Fitting a nanobody to the UPF0250 protein H7242_19740

How could a nanobody cover a greasy patch of beta sheet with positive charges all around it? That was the problem posed by the UPF0250 protein H7242_19740 from Pseudomonadota. Its site placed methionine, valine and leucine, which favor burial, beside lysine and arginine, which are costly to take out of water.

The target sequence: MASQPPVNPAAEPPAELPDFSRDIPPEQSLIEYPSAFPIKVMGLQVDGFVDAVVAVARQFDPGLDVATLERRPSSSGKYLGLTITVNATSRAQLDALYRTLSAHPMVKVVL

The starting nanobody: EVQLVESGGGVVQPGGSLRLSCAASGFTFSSYNMYWYRQAAGIERELIAAIFISGSKFYVDSVKGRFTISRDNSENTMYLQMNSLRAEDTGLYYCARDKEPNSDFGFNEEDLASWGQGTLVTVSS

Structure prediction before any mutation:
């Protein structure tokens, strides 16, 4: 599979879009693995949004506990912010998760 | 002291372009998500765009594809490039900062602090 992996034996994948690699905040360079890693995701507050985000997250963390999911609707109710806390096991896993979330049609922003 | 100063507003015809700036001082600019809000007459101030410390950007549907938010951390300045302007884009444009560094989404005004005085954009034929 080529999409990510320009995997080579010595390296973690390069940082990726959505600018994870180019504009990585300094605190992300200190991530220890494994760790509980909160990811903030926003989209329109519509049916299926929460399920879609959970389904994507479970591809990378099958043990994801949805009871820990935090929800924060906008005051107008148009948007919904979610915080999903995943068991981050490697930089490559996090990069792939961010990329998959960012590409999802229901997802407007991943932080 | 924390200051945000908007500039670049003016009068333009429909279809025109403007570039707004938000000059920031008094805080570590690169540590905060930054936001553009807009207030039309008789309407509550509404979020229109955000740029996060990660580099991610958000736009409401009414401006997506026409407006581009950006930031220059070395100049402590955020920008809003507005293209294909419409009459409904008329209003006061404000920049704002999160209450705390690296915070959550700021689509509720209660989550934000430090507002500028606004720069007026008028789109009229």
């Amino acid at each position: 599979m080529a999409s990510q992996p320009p995997v080579n034996p010595a390296a973690e994948p390069p940082a990726e879009l959505p600018d994870f690699s180019r504009d990585i905040p300094p605190e992300q360079s200190l991530i220890e693995y494994p760790s509980a890693f909160p990811i903030k995701v926003m989209g329109l507050q519509v049916d299926g949004f929460v399920d879609a985000v959970v389904a994507v997250a479970r591809q990378f963390d099958p043990g994801l506990d949805v009871a820990t999911l935090e929800r924060r609707p906008s005051s107008s109710g148009k948007y919904l912010g979610l915080t999903i806390t995943v068991n981050a096991t490697s930089r490559a896993q996090l990069d792939a998760l961010y990329r998959t979330l960012s590409a999802h049609p229901m997802v407007k922003v991943v932080l | 002291e924390v200051q945000l100063v908007e500039s670049g507003g003016g009068v333009v015809q429909p279809g025109g372009s403007l570039r707004l700036s938000c000059a920031a001082s008094g805080f570590t600019f690169s540590s905060y998500n930054m936001y553009w809000y807009r207030q039309a007459a008789g309407i509550e101030r509404e979020l229109i765009a955000a740029i996060f410390i990660s580099g991610s950007k958000f736009y409401v549907d009414s401006v997506k594809g026409r407006f581009t938010i950006s930031r220059d951390n070395s100049e402590n300045t955020m920008y809003l490039q507005m293209n294909s302007l419409r009459a409904e884009d008329t209003g006061l444009y404000y920049c704002a900062r999160d209450k705390e560094p690296n915070s959550d989404f700021g689509f509720n005004e209660e989550d934000l602090a430090s507002w500028g005085q606004g720069t007026l954009v008028t789109v009229s034929s």

All structures and outcomes here were computed predictions, with no experimental check. Numbering ran sequentially along each chain, rather than by an antibody scheme. Each variant was made from the best design so far and compared with it.

1. The first variant changed binder S to A at position 56 and N to H at position 108. S56, in CDR2, had hydrogen-bonded to the backbone of target V110, while N108, in CDR3, had touched target S74 and hydrogen-bonded to S75. With these substitutions made, binding was predicted to be better, and both were kept. A56 had no lasting contact, but H108 lay against target R72 and S74 and bonded to the P73 backbone. The nanobody shifted, forming salt bridges from binder D61 to target K78 and binder E110 to target R72, which may have outweighed the lost bonds.

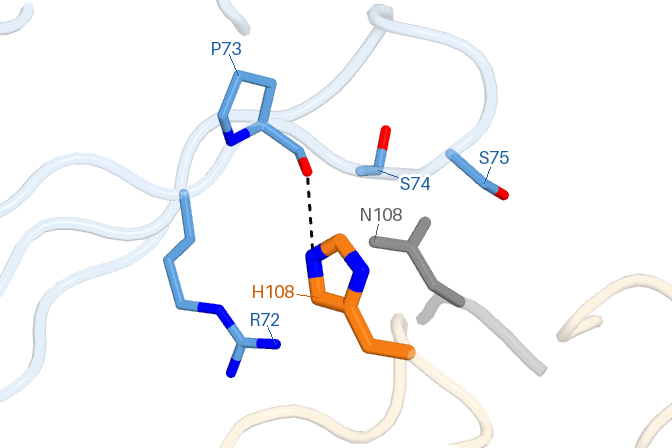
N to H at position 108, with the old side chain gray, the new one orange, and target R72, P73, S74 and S75 blue. Each close-up shows one of several predicted models, with close polar atoms joined by dashes; the text follows the consensus of the predictions, so the two can differ.

2. Next came F to L at position 107 and H back to N at position 108. Binder F107 had rested on target M42, S74 and Y79, and H108 on R72 and S74. With these in place, modelled binding was weaker, and the variant was dropped. L107 lost Y79, N108 returned to S75, and both recently gained salt bridges disappeared. Either the smaller hydrophobic contact or the lost charge pairing could have been responsible.

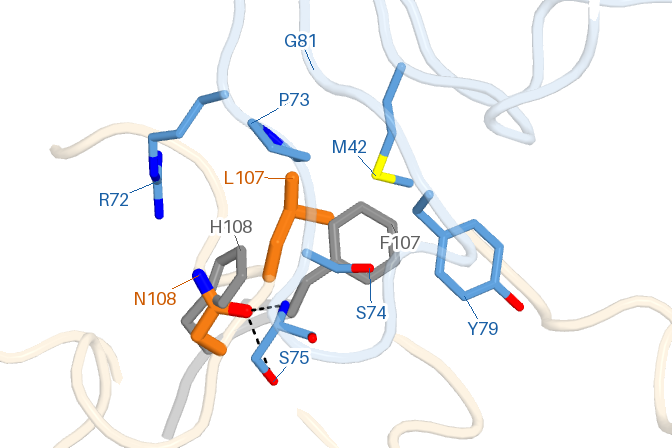
F to L at position 107 and H to N at position 108 near target M42, S74, S75 and Y79, with the old binder laid onto the new pose.

3. This variant changed D to M at position 104 and D to E at position 111. Both binder aspartates had formed salt bridges with target R72. Predicted affinity afterward was greatly reduced, and neither substitution stayed. No reliable pose emerged. Removing one charge and lengthening the arm carrying the other plausibly upset the pairing with arginine.

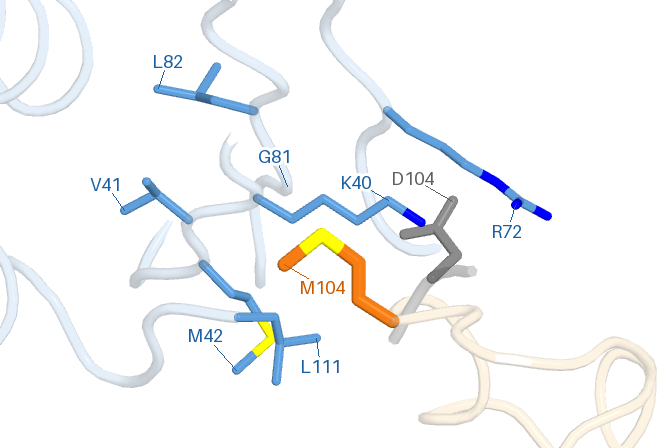
D to M at position 104, with target residues including K40, M42 and R72.

4. In CDR3, N to P at position 102 came with S to G at position 103. The old residues had only grazed target L111 and K40, respectively. The effect was to improve predicted binding, and both were carried forward. P102 made no lasting contact and G103 still grazed K40, while binder F58 settled against target V109. With so little direct contact, the benefit may have come from loop shape, since proline restricts the backbone and glycine permits unusual turns.

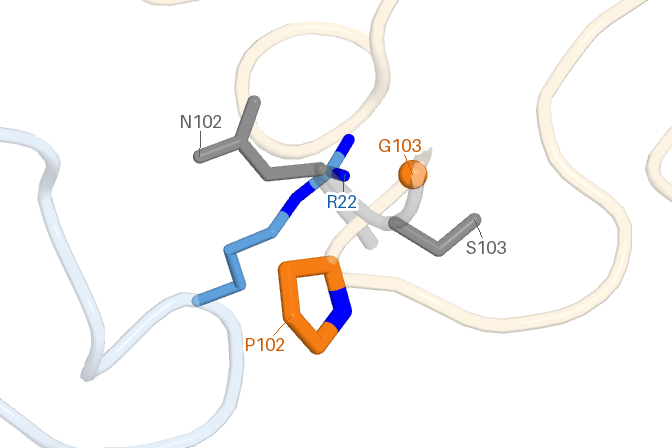
N to P at position 102 and S to G at position 103 with target R22, the old binder overlaid on the new pose.

5. The next pair was F to H at position 105 and E to R at position 110. Binder F105 had nestled among target K40, V41, M42, G81, V109 and L111, and E110 had paired with target R72. Once these were made, binding was expected to be far poorer, so both were discarded. The binder could not be placed with confidence. A polar ring on a greasy patch and a positive charge facing arginine were both plausible causes.

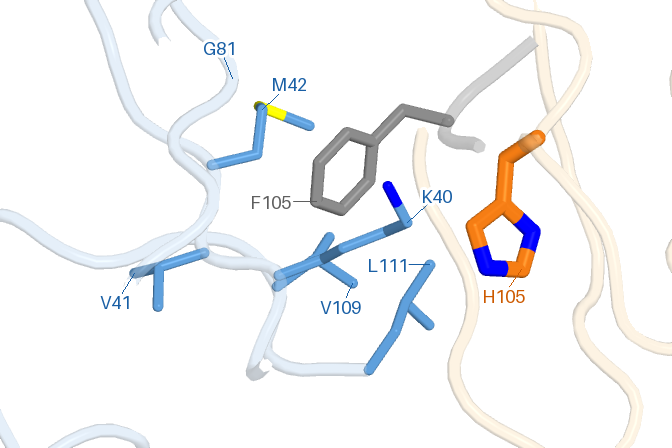
F to H at position 105, laid onto the earlier pose near target V41, M42, V109 and L111.

6. This variant combined I to N at position 53 with H to Q at position 108. Binder I53 had touched target R22, and H108 had contacted R72, P73 and S74. With this pair, computed binding was weaker, and the best design so far stood. N53 let go of R22, while Q108 kept R72 and the P73 backbone bond but lost S74. Reduced packing at either position may have mattered.

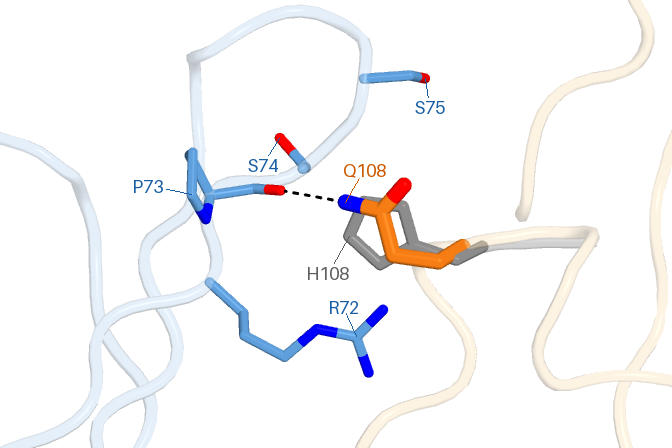
H to Q at position 108 beside target R72, P73, S74 and S75.

7. Then came H to D at position 108 and E to D at position 110, where both old residues had engaged target R72. Modelled affinity fell sharply, and the variant was set aside. D108 moved to target S74 and S75, D110 had no steady partner, and binder D61 lost its bridge to target K78. Aspartate at 110 preserved the charge but perhaps lacked the reach.

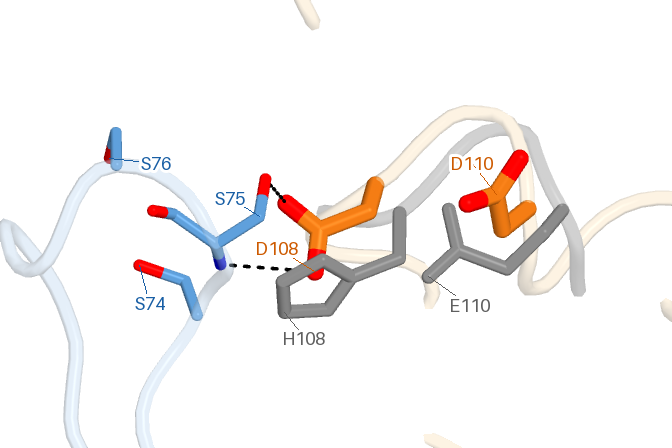
H to D at position 108 and E to D at position 110 with target S74, S75 and S76, the old binder overlaid on the new pose.

8. Here Y to F at position 32, in CDR1, accompanied H to Y at position 108. Binder Y32 had touched target R22, and H108 had met R72, P73 and S74. The pair greatly reduced predicted binding and was not kept. F32 lost R22, yet Y108 retained all of histidine's partners. The contacts did not explain so large a drop.

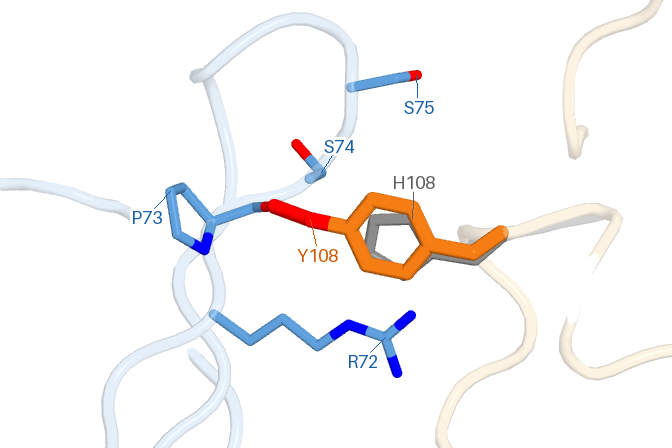
H to Y at position 108 beside target R72, P73, S74 and S75.

9. The next variant changed F to I at position 52 and F to S at position 105. Both binder rings had covered target V109 and L111, with F105 also reaching K40, V41, M42 and G81. With these made, binding was predicted to be much poorer, and both were rejected. There was no dependable pose to inspect, but the smaller side chains probably left the hydrophobic patch poorly covered.

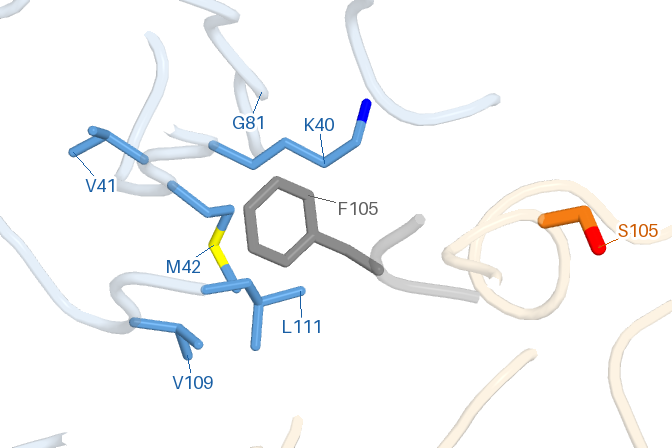
F to S at position 105, laid onto the earlier pose near target V41, M42, V109 and L111.

10. In CDR2, F to Y at position 52 was paired with Y to N at position 59. Binder F52 had lain on target V109 and L111, while Y59 had just brushed target Y79. With both in place, modelled binding was stronger, and this became the best design so far. Y52 kept the same partners, N59 had no lasting contact, and the pose shifted. Keeping a ring apparently preserved the packing, but these contacts did not reveal which substitution helped.

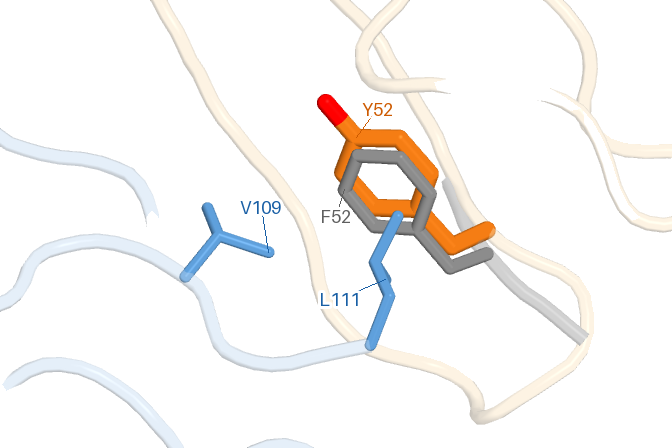
F to Y at position 52 beside target V109 and L111.

11. This variant changed E to R at position 110 and D to W at position 111. Both binder acids had paired with target R72. Computed affinity afterward was much lower, and neither substitution survived. No trustworthy pose was found. Replacing two acids with a like charge and a bulky ring probably made the loop inhospitable to R72.

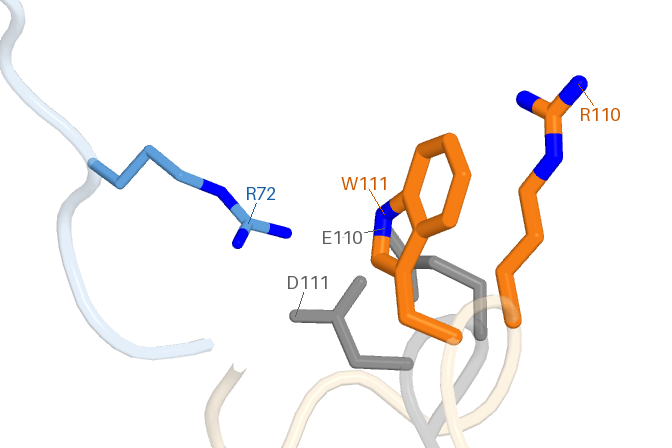
E to R at position 110 and D to W at position 111, laid onto the earlier pose near target R72.

12. Next, F to L at position 107 came with H to E at position 108. Binder F107 had touched target M42, S74 and Y79, and H108 had held R72 and the P73 backbone. The effect was a large loss of predicted binding, so the pair was dropped. L107 kept all three partners, while E108, despite its complementary charge, left R72 for S74 and S75. This suggested that packing against the arginine mattered more here than adding an acid, though leucine may also have fitted less well.

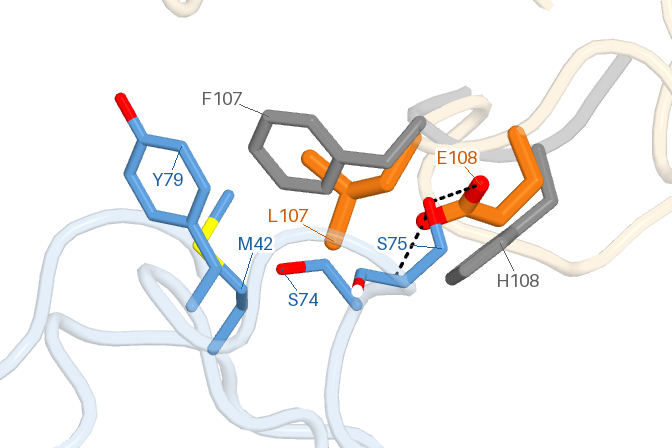
F to L at position 107 and H to E at position 108 near target M42, S74, S75 and Y79, the old binder overlaid on the new pose.

13. Another variant combined I to K at position 53 with E to W at position 110. Binder I53 by then had no steady contact, whereas E110 still paired with target R72. Once these were made, binding was expected to be far poorer, and both were discarded. The pose was uncertain. Losing a salt bridge while adding positive charge against a basic site was a likely explanation.

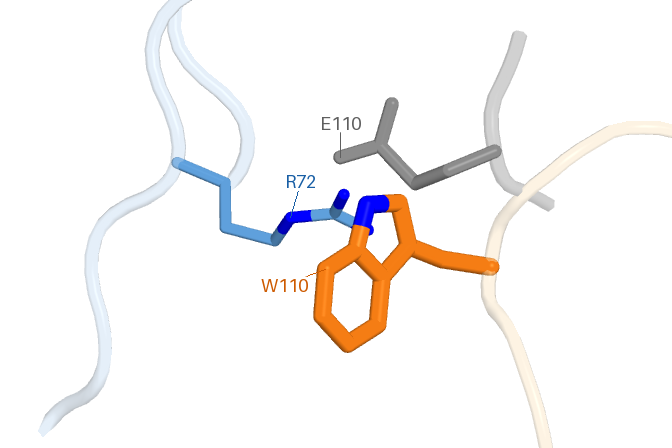
E to W at position 110, laid onto the earlier pose near target R72.

14. Then came Y to W at position 52 and H to Q at position 108. Binder Y52 had covered target V109 and L111, and H108 had contacted target R72 and P73. With these in place, predicted binding was weaker, and the best design so far was retained. W52 kept both partners, and Q108 kept the P73 backbone bond but no longer leaned on R72. That hydrogen bond alone may have been insufficient, although the larger tryptophan could also have contributed.

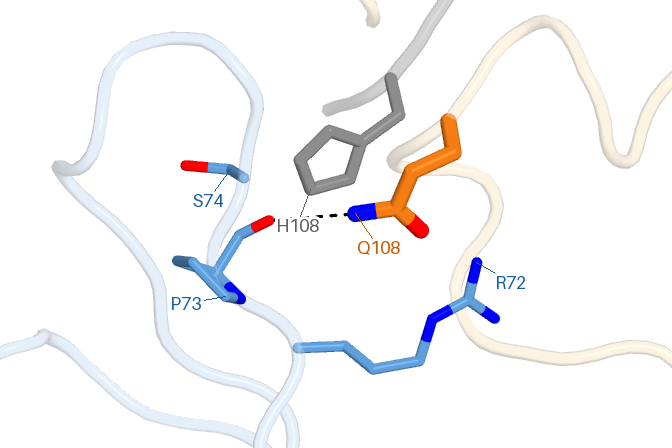
H to Q at position 108 beside target R72, P73 and S74.

15. This variant changed F to V at position 58 and F to L at position 107. Both binder rings had touched target M42 and Y79, with F58 also reaching V109 and F107 reaching S74. Modelled affinity dropped steeply, and neither was kept. L107 held its partners, but V58 reached only Y79. Binder Y52 also lost target L111, and binder V60 and D61 lost contacts with target Y79. Valine was probably too short to span the patch, and new polar contacts elsewhere apparently did not compensate.

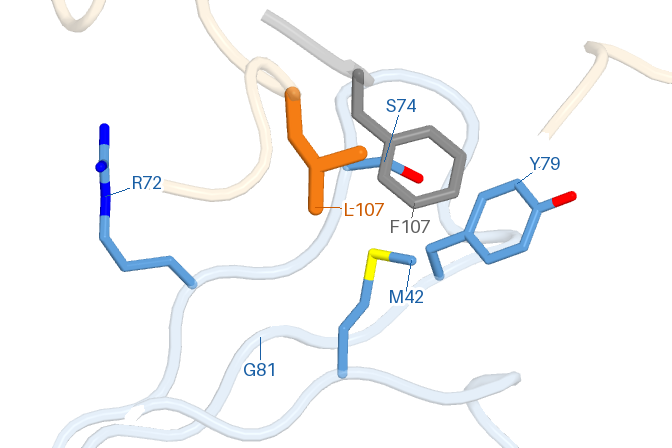
F to L at position 107 with target residues including M42, S74 and Y79.

16. Here S to T at position 54 accompanied F to Y at position 105. Binder S54 had lacked a steady partner, while F105 had occupied the patch around target V41 and M42. The pair greatly reduced predicted binding and was set aside. T54 grazed target L111. Y105 gained hydrogen bonds to the backbone of target V41 and L82 but lost V109. Burying its hydroxyl may have cost more than those bonds repaid.

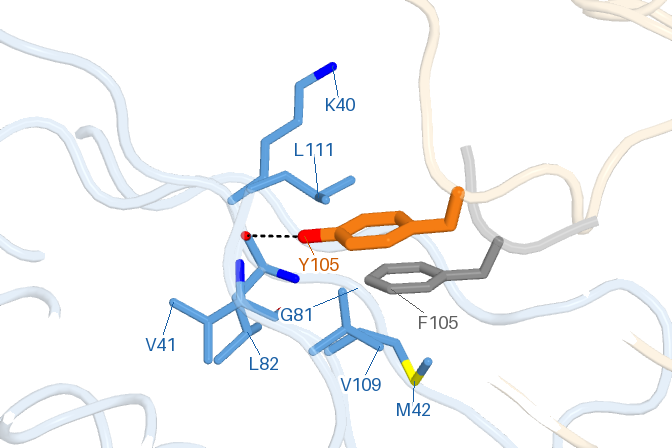
F to Y at position 105 with target residues including V41, M42, L82 and V109.

The best design overall was variant 10, predicted to bind far better than the start, with a confidently modelled interface. It carried Y52, A56, N59, P102, G103 and H108.

Its sequence: EVQLVESGGGVVQPGGSLRLSCAASGFTFSSYNMYWYRQAAGIERELIAAIYISGAKFNVDSVKGRFTISRDNSENTMYLQMNSLRAEDTGLYYCARDKEPPGDFGFHEEDLASWGQGTLVTVSS

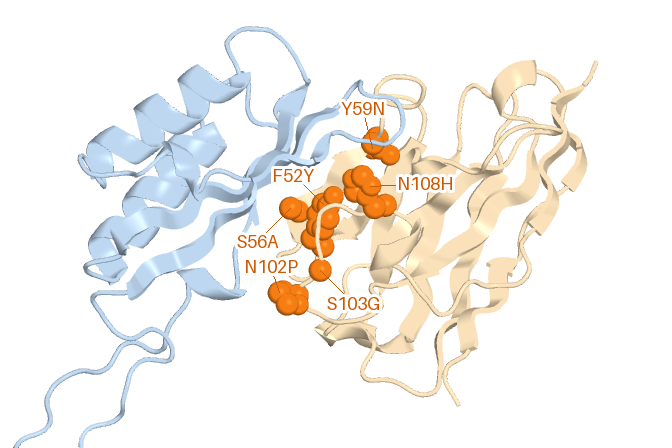
The whole final complex, with the target pale blue, the binder pale orange, and side chains that differ from the start as orange spheres.

So what did this target want? Substitutions always came in pairs, so individual preferences remained inferences. The predictions favored aromatic cover for the sheet: binder Y52 over target V109 and L111, binder F58 and F107 over target M42 and Y79, and binder F105 at the center. Around that core they favored acids, with binder D104, E110 and D111 meeting target R72, and framework D61 meeting target K78. They also favored binder H108 against target R72 and the P73 backbone, and proline and glycine at binder positions 102 and 103.

The predictions disfavored shrinking the rings, adding polarity at position 105, removing or resizing the acids around R72, and replacing H108. Extra polar contacts were no guarantee of better predicted binding: every variant that gained a salt bridge from binder D104 to target K40 fared worse.